# Mutating a nanobody against a Brevundimonas barstar family protein

The target is a barstar family protein from Brevundimonas sp. The site combines a partly acidic helical stretch with loops carrying aromatic side chains.

Target sequence: MPLRLEIESGKIDGLEDVHDLVAELPGLPIWFGRNLDALSELAYFVKEPLDIVLINSSALERRLGRRDYKALMSTLEDIRDSPNDDPNWQPVTLTLTPLRR

Starting nanobody (VHH): QVKLEESGGGLVQAGGSLRLSCAASGRTFSIIAIGWFRQTPGKERELVAAITWRGGNTHYADSVKGRFTISRDNAKSTVYLQMNSLKPEDTAVYYCAAYTLDREWSYWGPGTQVTVSS

Co-folded model of the target and the binder:
């Protein structure tokens, strides 16, 4: 069964809240870093495919500010787009749920 | 199927420095991270520092932050622990270990003694 990392923009006031959500994923070592560099390696550390879901993603830039938003999105997109032949790298999907009309 | 071997231990005066090396061989593709642990008699092994194999991301125990530096040379399959400003309480057997695809510290070196005299 895929793991799910759900980032609900309305509940995010900074990157620390994102790192809190990552830390809740099962099986991560206690020494796993709370930063975007560690996040970029997440697919090596999980034992199952990972679904990353951004809920109300249109609001995320306002919640984080432009700098942090760009850094987070660049990190998540790099994880999704990795053409990784490494069998240790778990498959990752990134789904953005737009604003409701 | 990973073999680890430490070197660089020894006797040093307080305030001094040592550099430990951990050479990895065998199926090194399975390594996710290398860690340095230390152990004193009668106590459990303590994680001192870790570095991810591919990304180079580091972790340090609070007791060594600012004094110890972990680094890697993947071309040589070797991880280093630079230990500065050594204190008598740093005296221990230091082990390197490999965090592998099993998501466990599955492979351990035989250990190297570090003794810091006052």
């Amino acid at each position: 069964m895929p793991l799910r990392l759900e980032i609900e923009s309305g509940k995010i006031d900074g990157l620390e809240d994102v790192h809190d959500l990552v830390a809740e994923l099962p099986g991560l070592p206690i020494w796993f870093g709370r930063n975007l560099d560690a996040l970029s390696e997440l697919a090596y550390f999980v034992k199952e495919p990972l679904d990353i879901v951004l809920i109300n993603s249109s609001a995320l830039e306002r919640r984080l500010g432009r700098r942090d938003y760009k850094a987070l999105m660049s990190t998540l997109e790099d994880i999704r787009d990795s053409p990784n032949d490494d069998p240790n790298w778990q498959p990752v999907t990134l789904t953005l749920t737009p604003l409701r009309r | 199927q990973v073999k680890l071997e430490e070197s660089g231990g020894g006797l040093v005066q307080a305030g001094g420095s040592l550099r430990l090396s951990c050479a990895a061989s065998g199926r090194t593709f399975s390594i996710i991270a290398i860690g340095w642990f230390r152990q004193t008699p009668g106590k459990e092994r303590e994680l001192v520092a870790a570095i991810t194999w591919r990304g180079g991301n580091t972790h340090y125990a609070d007791s060594v932050k600012g004094r110890f530096t972990i680094s890697r040379d993947n071309a040589k399959s070797t991880v280093y622990l630079q230990m500065n400003s050594l204190k008598p309480e740093d005296t221990a057997v230091y082990y390197c270990a490999a965090y592998t695809l099993d998501r466990e510290w599955s492979y351990w070196g035989p250990g190297t003694q570090v003794t810091v005299s006052s």

Every structure here is a model, and every verdict on binding is a prediction rather than a measurement. Numbering runs sequentially along each chain, without an antibody scheme.

At the start, the target's Trp31 is surrounded by binder residues Ala33, Leu47, Ala50, His59, Tyr99 and Trp105. The binder's CDR2 loop faces the target's helical Asp37, Glu41 and Tyr44, and all three CDRs touch its Phe45. Each round mutates the template, meaning the best design so far, and is compared with it.

## Round 1: N57T

Asn57 in CDR2 hydrogen bonds to the target's Glu41 and the backbone of Asp37. With threonine there, predicted affinity is about the same, so the template stays. Thr57 rests against target Ala38 and makes neither bond, which suggests those bonds contribute little overall.

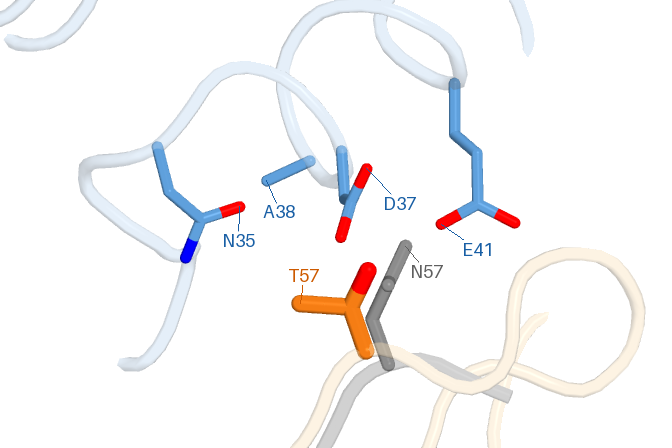
N57T near target Asn35, Asp37, Ala38 and Glu41, with the old side chain gray, the new one orange and target residues blue. In every panel, a dashed line is a polar contact in that particular model; the description keeps to bonds found in a majority of the models.

## Round 2: G55A

Gly55 in CDR2 makes a backbone hydrogen bond to target Glu41. Adding a methyl group leaves the modelled interaction essentially unchanged, and glycine stays. Ala55 keeps the bond and leans on Glu41, while binder Arg103 gains a hydrogen bond to the backbone of target Asn88. These additions seem too small to matter.

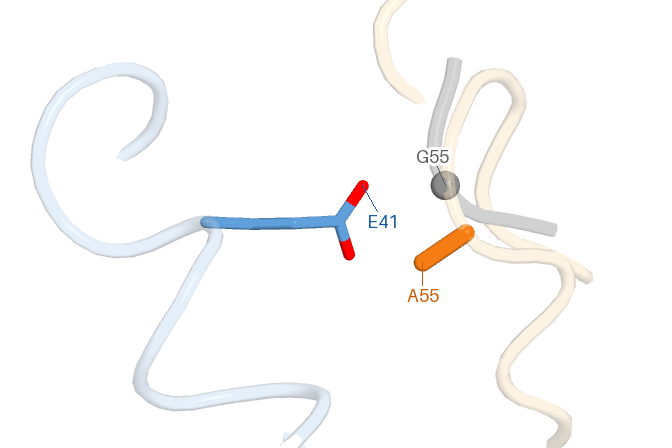
G55A beside target Glu41.

## Round 3: F29H

Phe29 in CDR1 hydrogen bonds to target Asn88 through its backbone. Predicted affinity holds level with histidine, which is not adopted. His29 only grazes Asn88, and binder Arg103 again bonds to that residue's backbone. The phenyl ring is probably doing little at the interface.

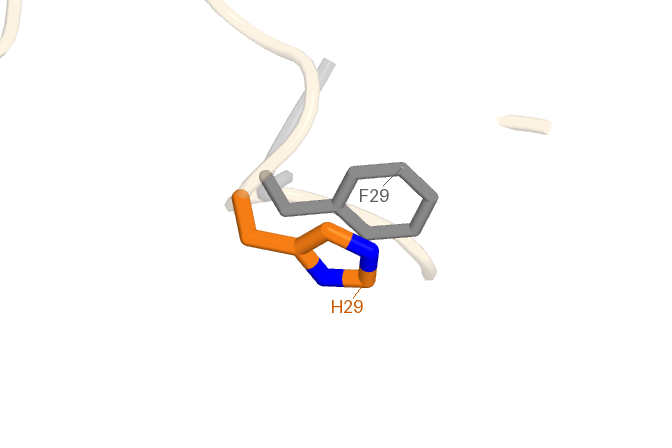
Close-up of F29H in the binder.

## Round 4: Y99V

Tyr99 in CDR3 lies against the target's Pro29, Trp31 and Phe45. Valine makes the modelled interaction much weaker, so tyrosine stays. The mutant has no reliably placed binding pose to inspect. A short, branched side chain presumably cannot span these residues as an aromatic ring does.

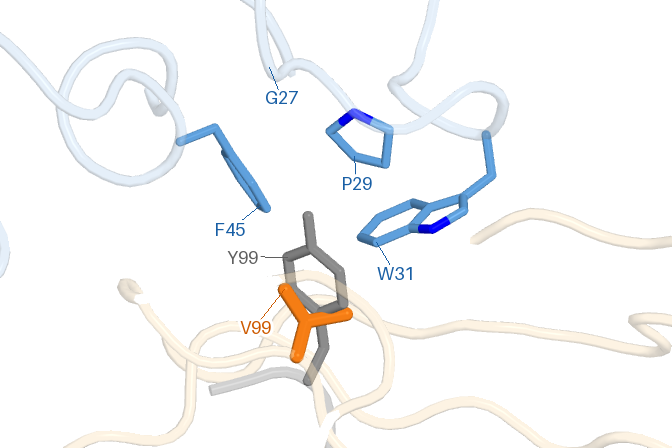
Y99V with target Gly27, Pro29, Trp31 and Phe45.

## Round 5: I32L

Ile32 in CDR1 touches target Phe45. Predicted affinity increases with leucine, and this becomes the template. Leu32 touches the same ring, so the contacts alone don't explain the gain. Moving the branch point away from the backbone may allow a closer fit.

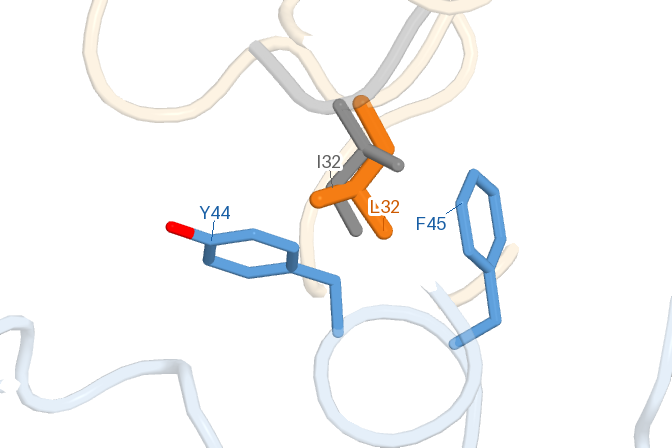
I32L next to target Tyr44 and Phe45.

## Round 6: L101T+R103L

In CDR3, Leu101 contacts target Asn88, while Arg103 lies along target Lys47 and hydrogen bonds to the backbone of Tyr44 and Val46. The modelled interaction gets stronger, and both mutations are carried forward.

Thr101 still meets Asn88, and Leu103 settles against the target's Phe45, Val46 and Lys47. Leucine plausibly suits this largely nonpolar patch and removes a positive charge beside a lysine, though this round cannot separate the two mutations.

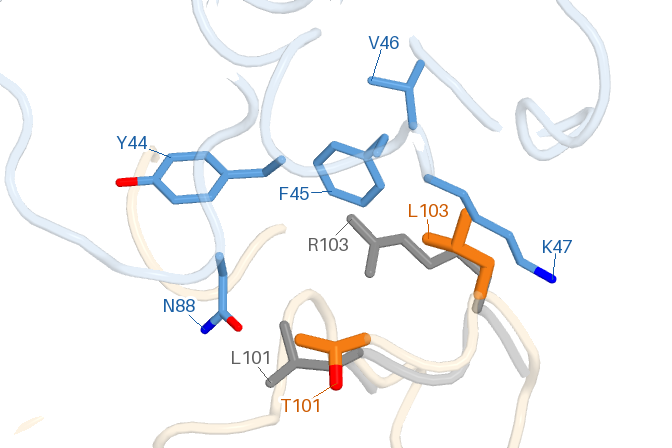
L101T+R103L with target Tyr44, Phe45, Val46, Lys47 and Asn88.

## Round 7: W105Y

Trp105 in CDR3 is part of the enclosure around target Trp31. Predicted affinity decreases sharply with tyrosine, and the template keeps tryptophan.

Tyr105 still touches Trp31 and even hydrogen bonds to it, and a few contacts appear elsewhere. However, binder Tyr99 loses Trp31, and binder Leu103 loses target Phe45 and Val46. The larger indole may hold CDR3 in an arrangement worth more than the new bonds.

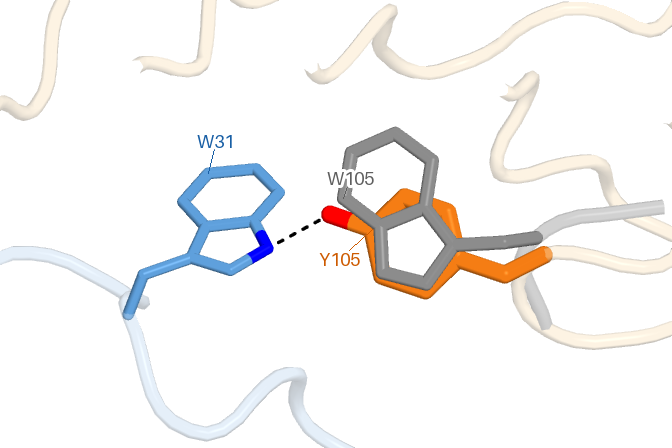
W105Y against target Trp31.

## Round 8: N57T

In the current template, binder Asn57 only brushes the target's Asp37, Ala38 and Glu41. Threonine again makes no real difference to predicted affinity and is left out.

This time Thr57 contacts target Trp31, Phe32 and Gly33, bonding to the Gly33 backbone. Binder Arg54 and Gly56 gain contacts too, while Thr52 loses its packing against target Glu41. CDR2 seems able to rearrange its contacts without net benefit.

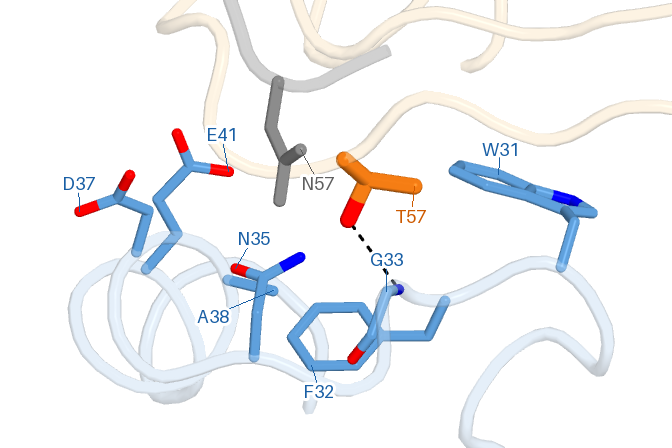
N57T among target Trp31, Phe32, Gly33, Asp37, Ala38 and Glu41.

## Round 9: T52N

Thr52 in CDR2 hydrogen bonds to target Glu41 and sits against both Glu41 and Phe45. The modelled interaction gets weaker with asparagine, so it is dropped. Asn52 keeps the bond but loses the packing, while binder Asn57 gains a bond to target Asn35. Nonpolar contact appears to be the more valuable job at position 52.

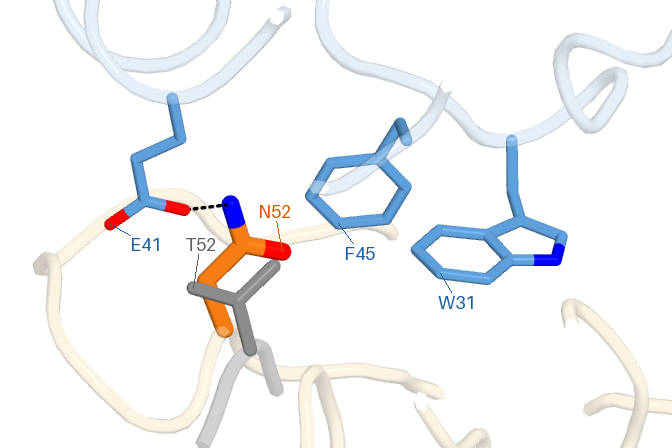
T52N with target Trp31, Glu41 and Phe45.

## Round 10: F29L+G55R+Y99R

Binder Phe29 and Gly55 make backbone bonds to target Asn88 and Glu41, respectively, and Tyr99 covers the target's Pro29, Trp31 and Phe45. Together the mutations bring a large decrease in predicted affinity, and none is kept.

The modelled complex is too uncertain to assign contacts. Y99R is a reasonable suspect, since it puts charge on a nonpolar patch and valine also fared badly there, but the other mutations may contribute.

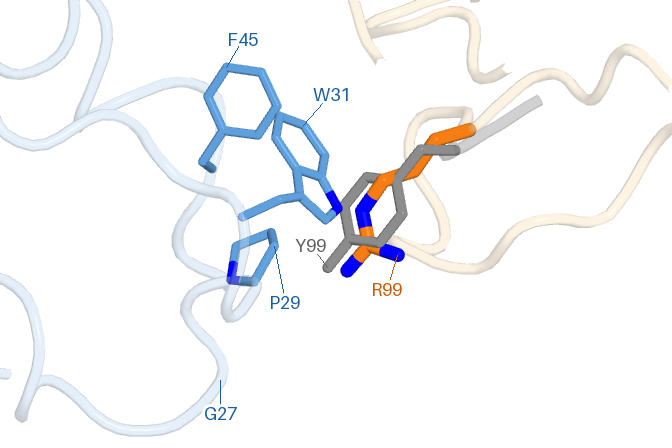
Y99R with target Gly27, Pro29, Trp31 and Phe45.

## Round 11: N57Y+H59Y+L103R

In CDR2, Asn57 skims the target helix and His59 touches target Trp31. In CDR3, Leu103 covers the target's Phe45, Val46 and Lys47. The combination weakens the modelled interaction, leaving the template as it is.

Tyr57 adds packing and bonds to the backbone of target Trp31 and Gly33, and Tyr59 stays on Trp31. Arg103 keeps Lys47 but trades packing on Phe45 and Val46 for backbone hydrogen bonds. That trade could explain the loss, in line with round 6, although it is not isolated here.

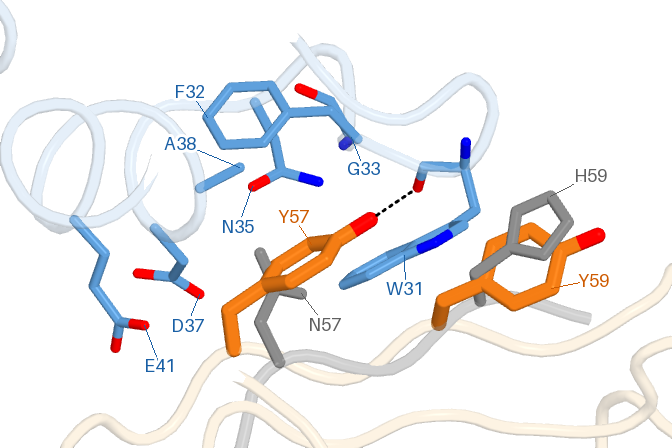
N57Y+H59Y near target Trp31, Phe32, Gly33 and Ala38.

## Round 12: T52L+G55K+N57T

All three positions are in CDR2. Thr52 and the Gly55 backbone bond to target Glu41, Thr52 also touches target Phe45, and Asn57 hardly reaches the helix. Predicted affinity increases, making this the new template.

Leu52 gives up its hydrogen bond and bridges the target's Trp31, Ala38 and Phe45. Lys55 keeps the backbone bond and lies along target Asp37 and Glu41, while Thr57 bonds to target Asn35 and touches Ala38. Binder Arg54 loses its salt bridge to target Asp86. Broader packing probably outweighs the lost polar contacts, but no single mutation can take the credit.

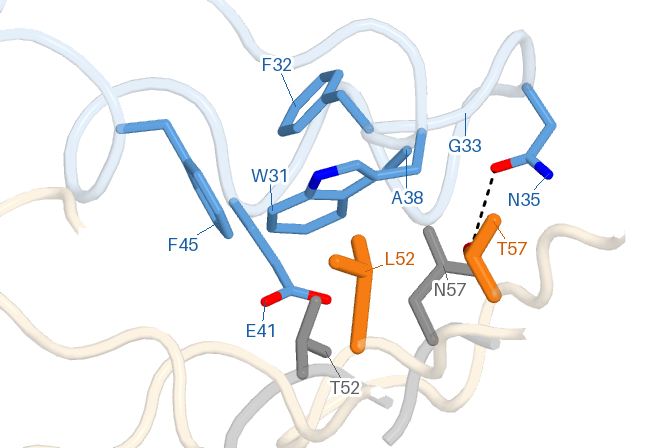
T52L+N57T with target Trp31, Asn35, Ala38, Glu41 and Phe45.

## Round 13: Y99F

This mutation removes only the hydroxyl from binder Tyr99, whose ring meets target Pro29, Trp31 and Phe45. The modelled interaction is about as strong as before, and tyrosine stays. Phe99 keeps the same partners. Set beside the valine and arginine variants, this suggests that the ring matters and the hydroxyl is dispensable.

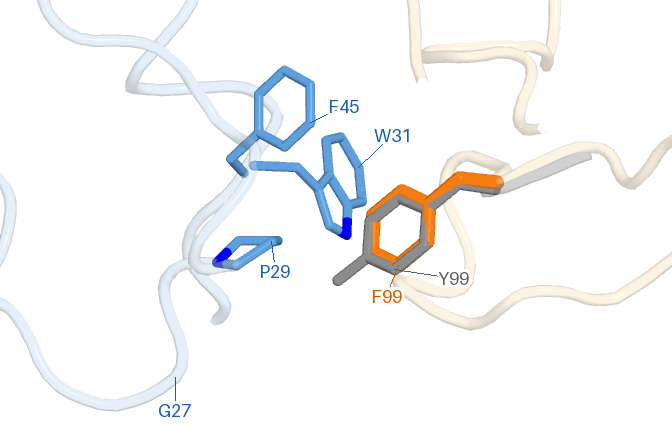
Y99F with target Gly27, Pro29, Trp31 and Phe45.

## Round 14: K55V

Lys55 in CDR2 runs along the target's acidic Asp37 and Glu41, with a backbone bond to the latter. Valine increases predicted affinity and joins the template.

Val55 touches both residues without that bond, and neighbouring binder Arg54 gains a salt bridge to Glu41. Lysine formed no salt bridge here despite its charge. A compact side chain may supply the same packing while leaving Glu41 free to pair with arginine.

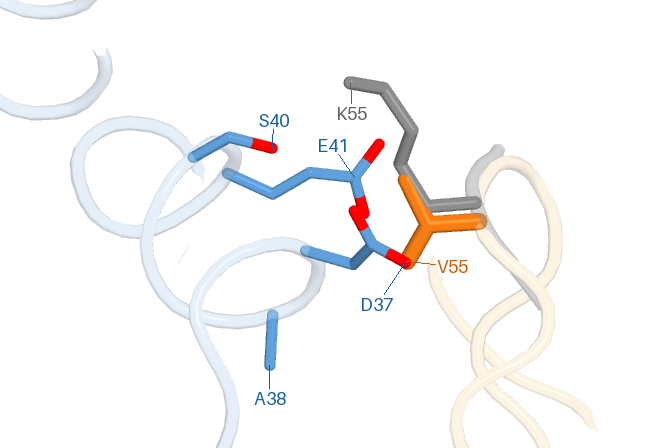
K55V beside target Asp37, Ala38, Ser40 and Glu41.

## Round 15: R54K+L103I

Arg54 in CDR2 pairs with target Glu41 and rests on Tyr44, while Leu103 in CDR3 contacts the target's Phe45, Val46 and Lys47. The modelled interaction gets far weaker, and both mutations are discarded.

Lys54 touches Glu41 and hydrogen bonds to Tyr44 but makes no salt bridge. Ile103 has no consistent contact with the target, though binder Thr101 gains a bond to target Asn88. Either loss could be responsible. Conserving charge or hydrophobicity evidently need not conserve fit.

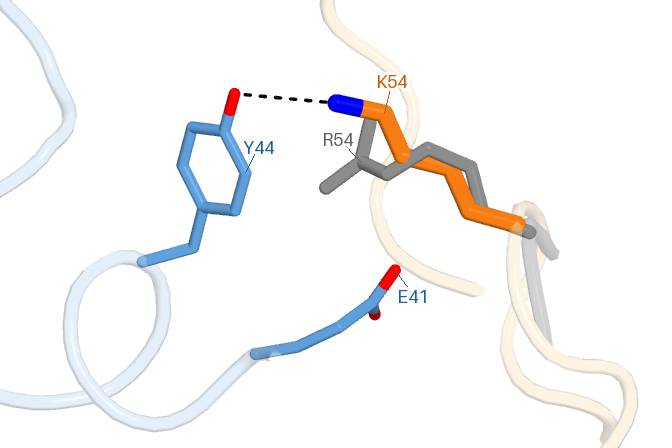
R54K with target Glu41 and Tyr44.

## Round 16: L32E+R54I

Leu32 in CDR1 now lies against target Tyr44 and Phe45, and Arg54 in CDR2 engages target Glu41 and Tyr44. Predicted affinity decreases steeply, so the template stands.

No dependable binding geometry emerges. Glutamate would put a negative charge against aromatic rings near an acidic helix, and isoleucine cannot form a salt bridge, so either or both may be at fault.

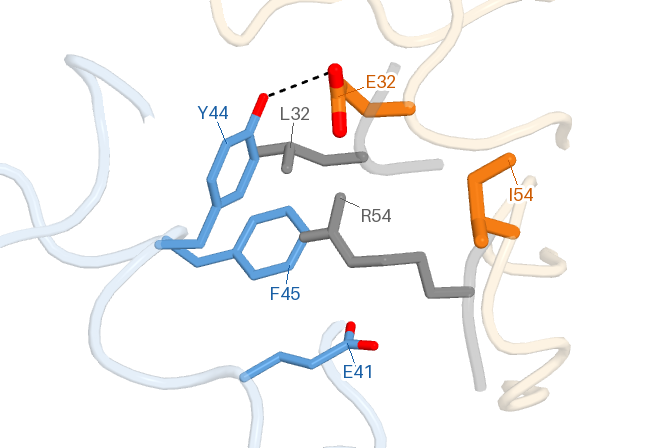
L32E+R54I near target Glu41, Tyr44 and Phe45.

## The final design: I32L+T52L+G55V+N57T+L101T+R103L

The best design is the template from round 14. Its predicted affinity is far higher than the starting nanobody's, and its interface is modelled with confidence.

Final sequence: QVKLEESGGGLVQAGGSLRLSCAASGRTFSILAIGWFRQTPGKERELVAAILWRVGTTHYADSVKGRFTISRDNAKSTVYLQMNSLKPEDTAVYYCAAYTTDLEWSYWGPGTQVTVSS

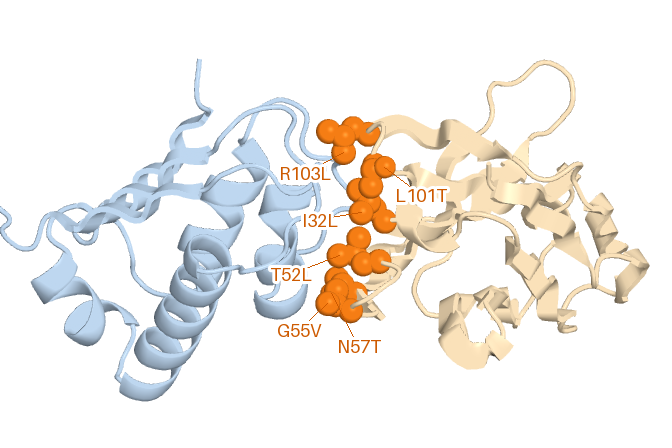
The whole final complex, with the target pale blue, the binder pale orange and side chains that differ from the start as orange spheres.

## What this target wants from a binder

The predictions favor close nonpolar packing around the target's Trp31 and Phe45. On the binder, that means an aromatic ring at 99 (tyrosine or phenylalanine), tryptophan at 105 and leucine at 32. Leucine also looks preferable at 52 and 103, though both arrived alongside other mutations. Binder Ala33, Leu47, Ala50 and His59 complete the enclosure of Trp31, but none is tested alone.

Along the acidic helix, the models favor valine at binder position 55, with Arg54 pairing with target Glu41. Position 57 accepts asparagine or threonine, and position 29 tolerates histidine.

Avoid replacing the ring at 99 with a small side chain, shrinking Trp105, or giving up packing at 52 for a more polar residue. The combined mutations also caution, less directly, against charge at 32, 99 or 103 and against treating similar residues as interchangeable at 54 and 103. At this site, extra hydrogen bonds do not rescue predicted affinity when nonpolar contact is lost.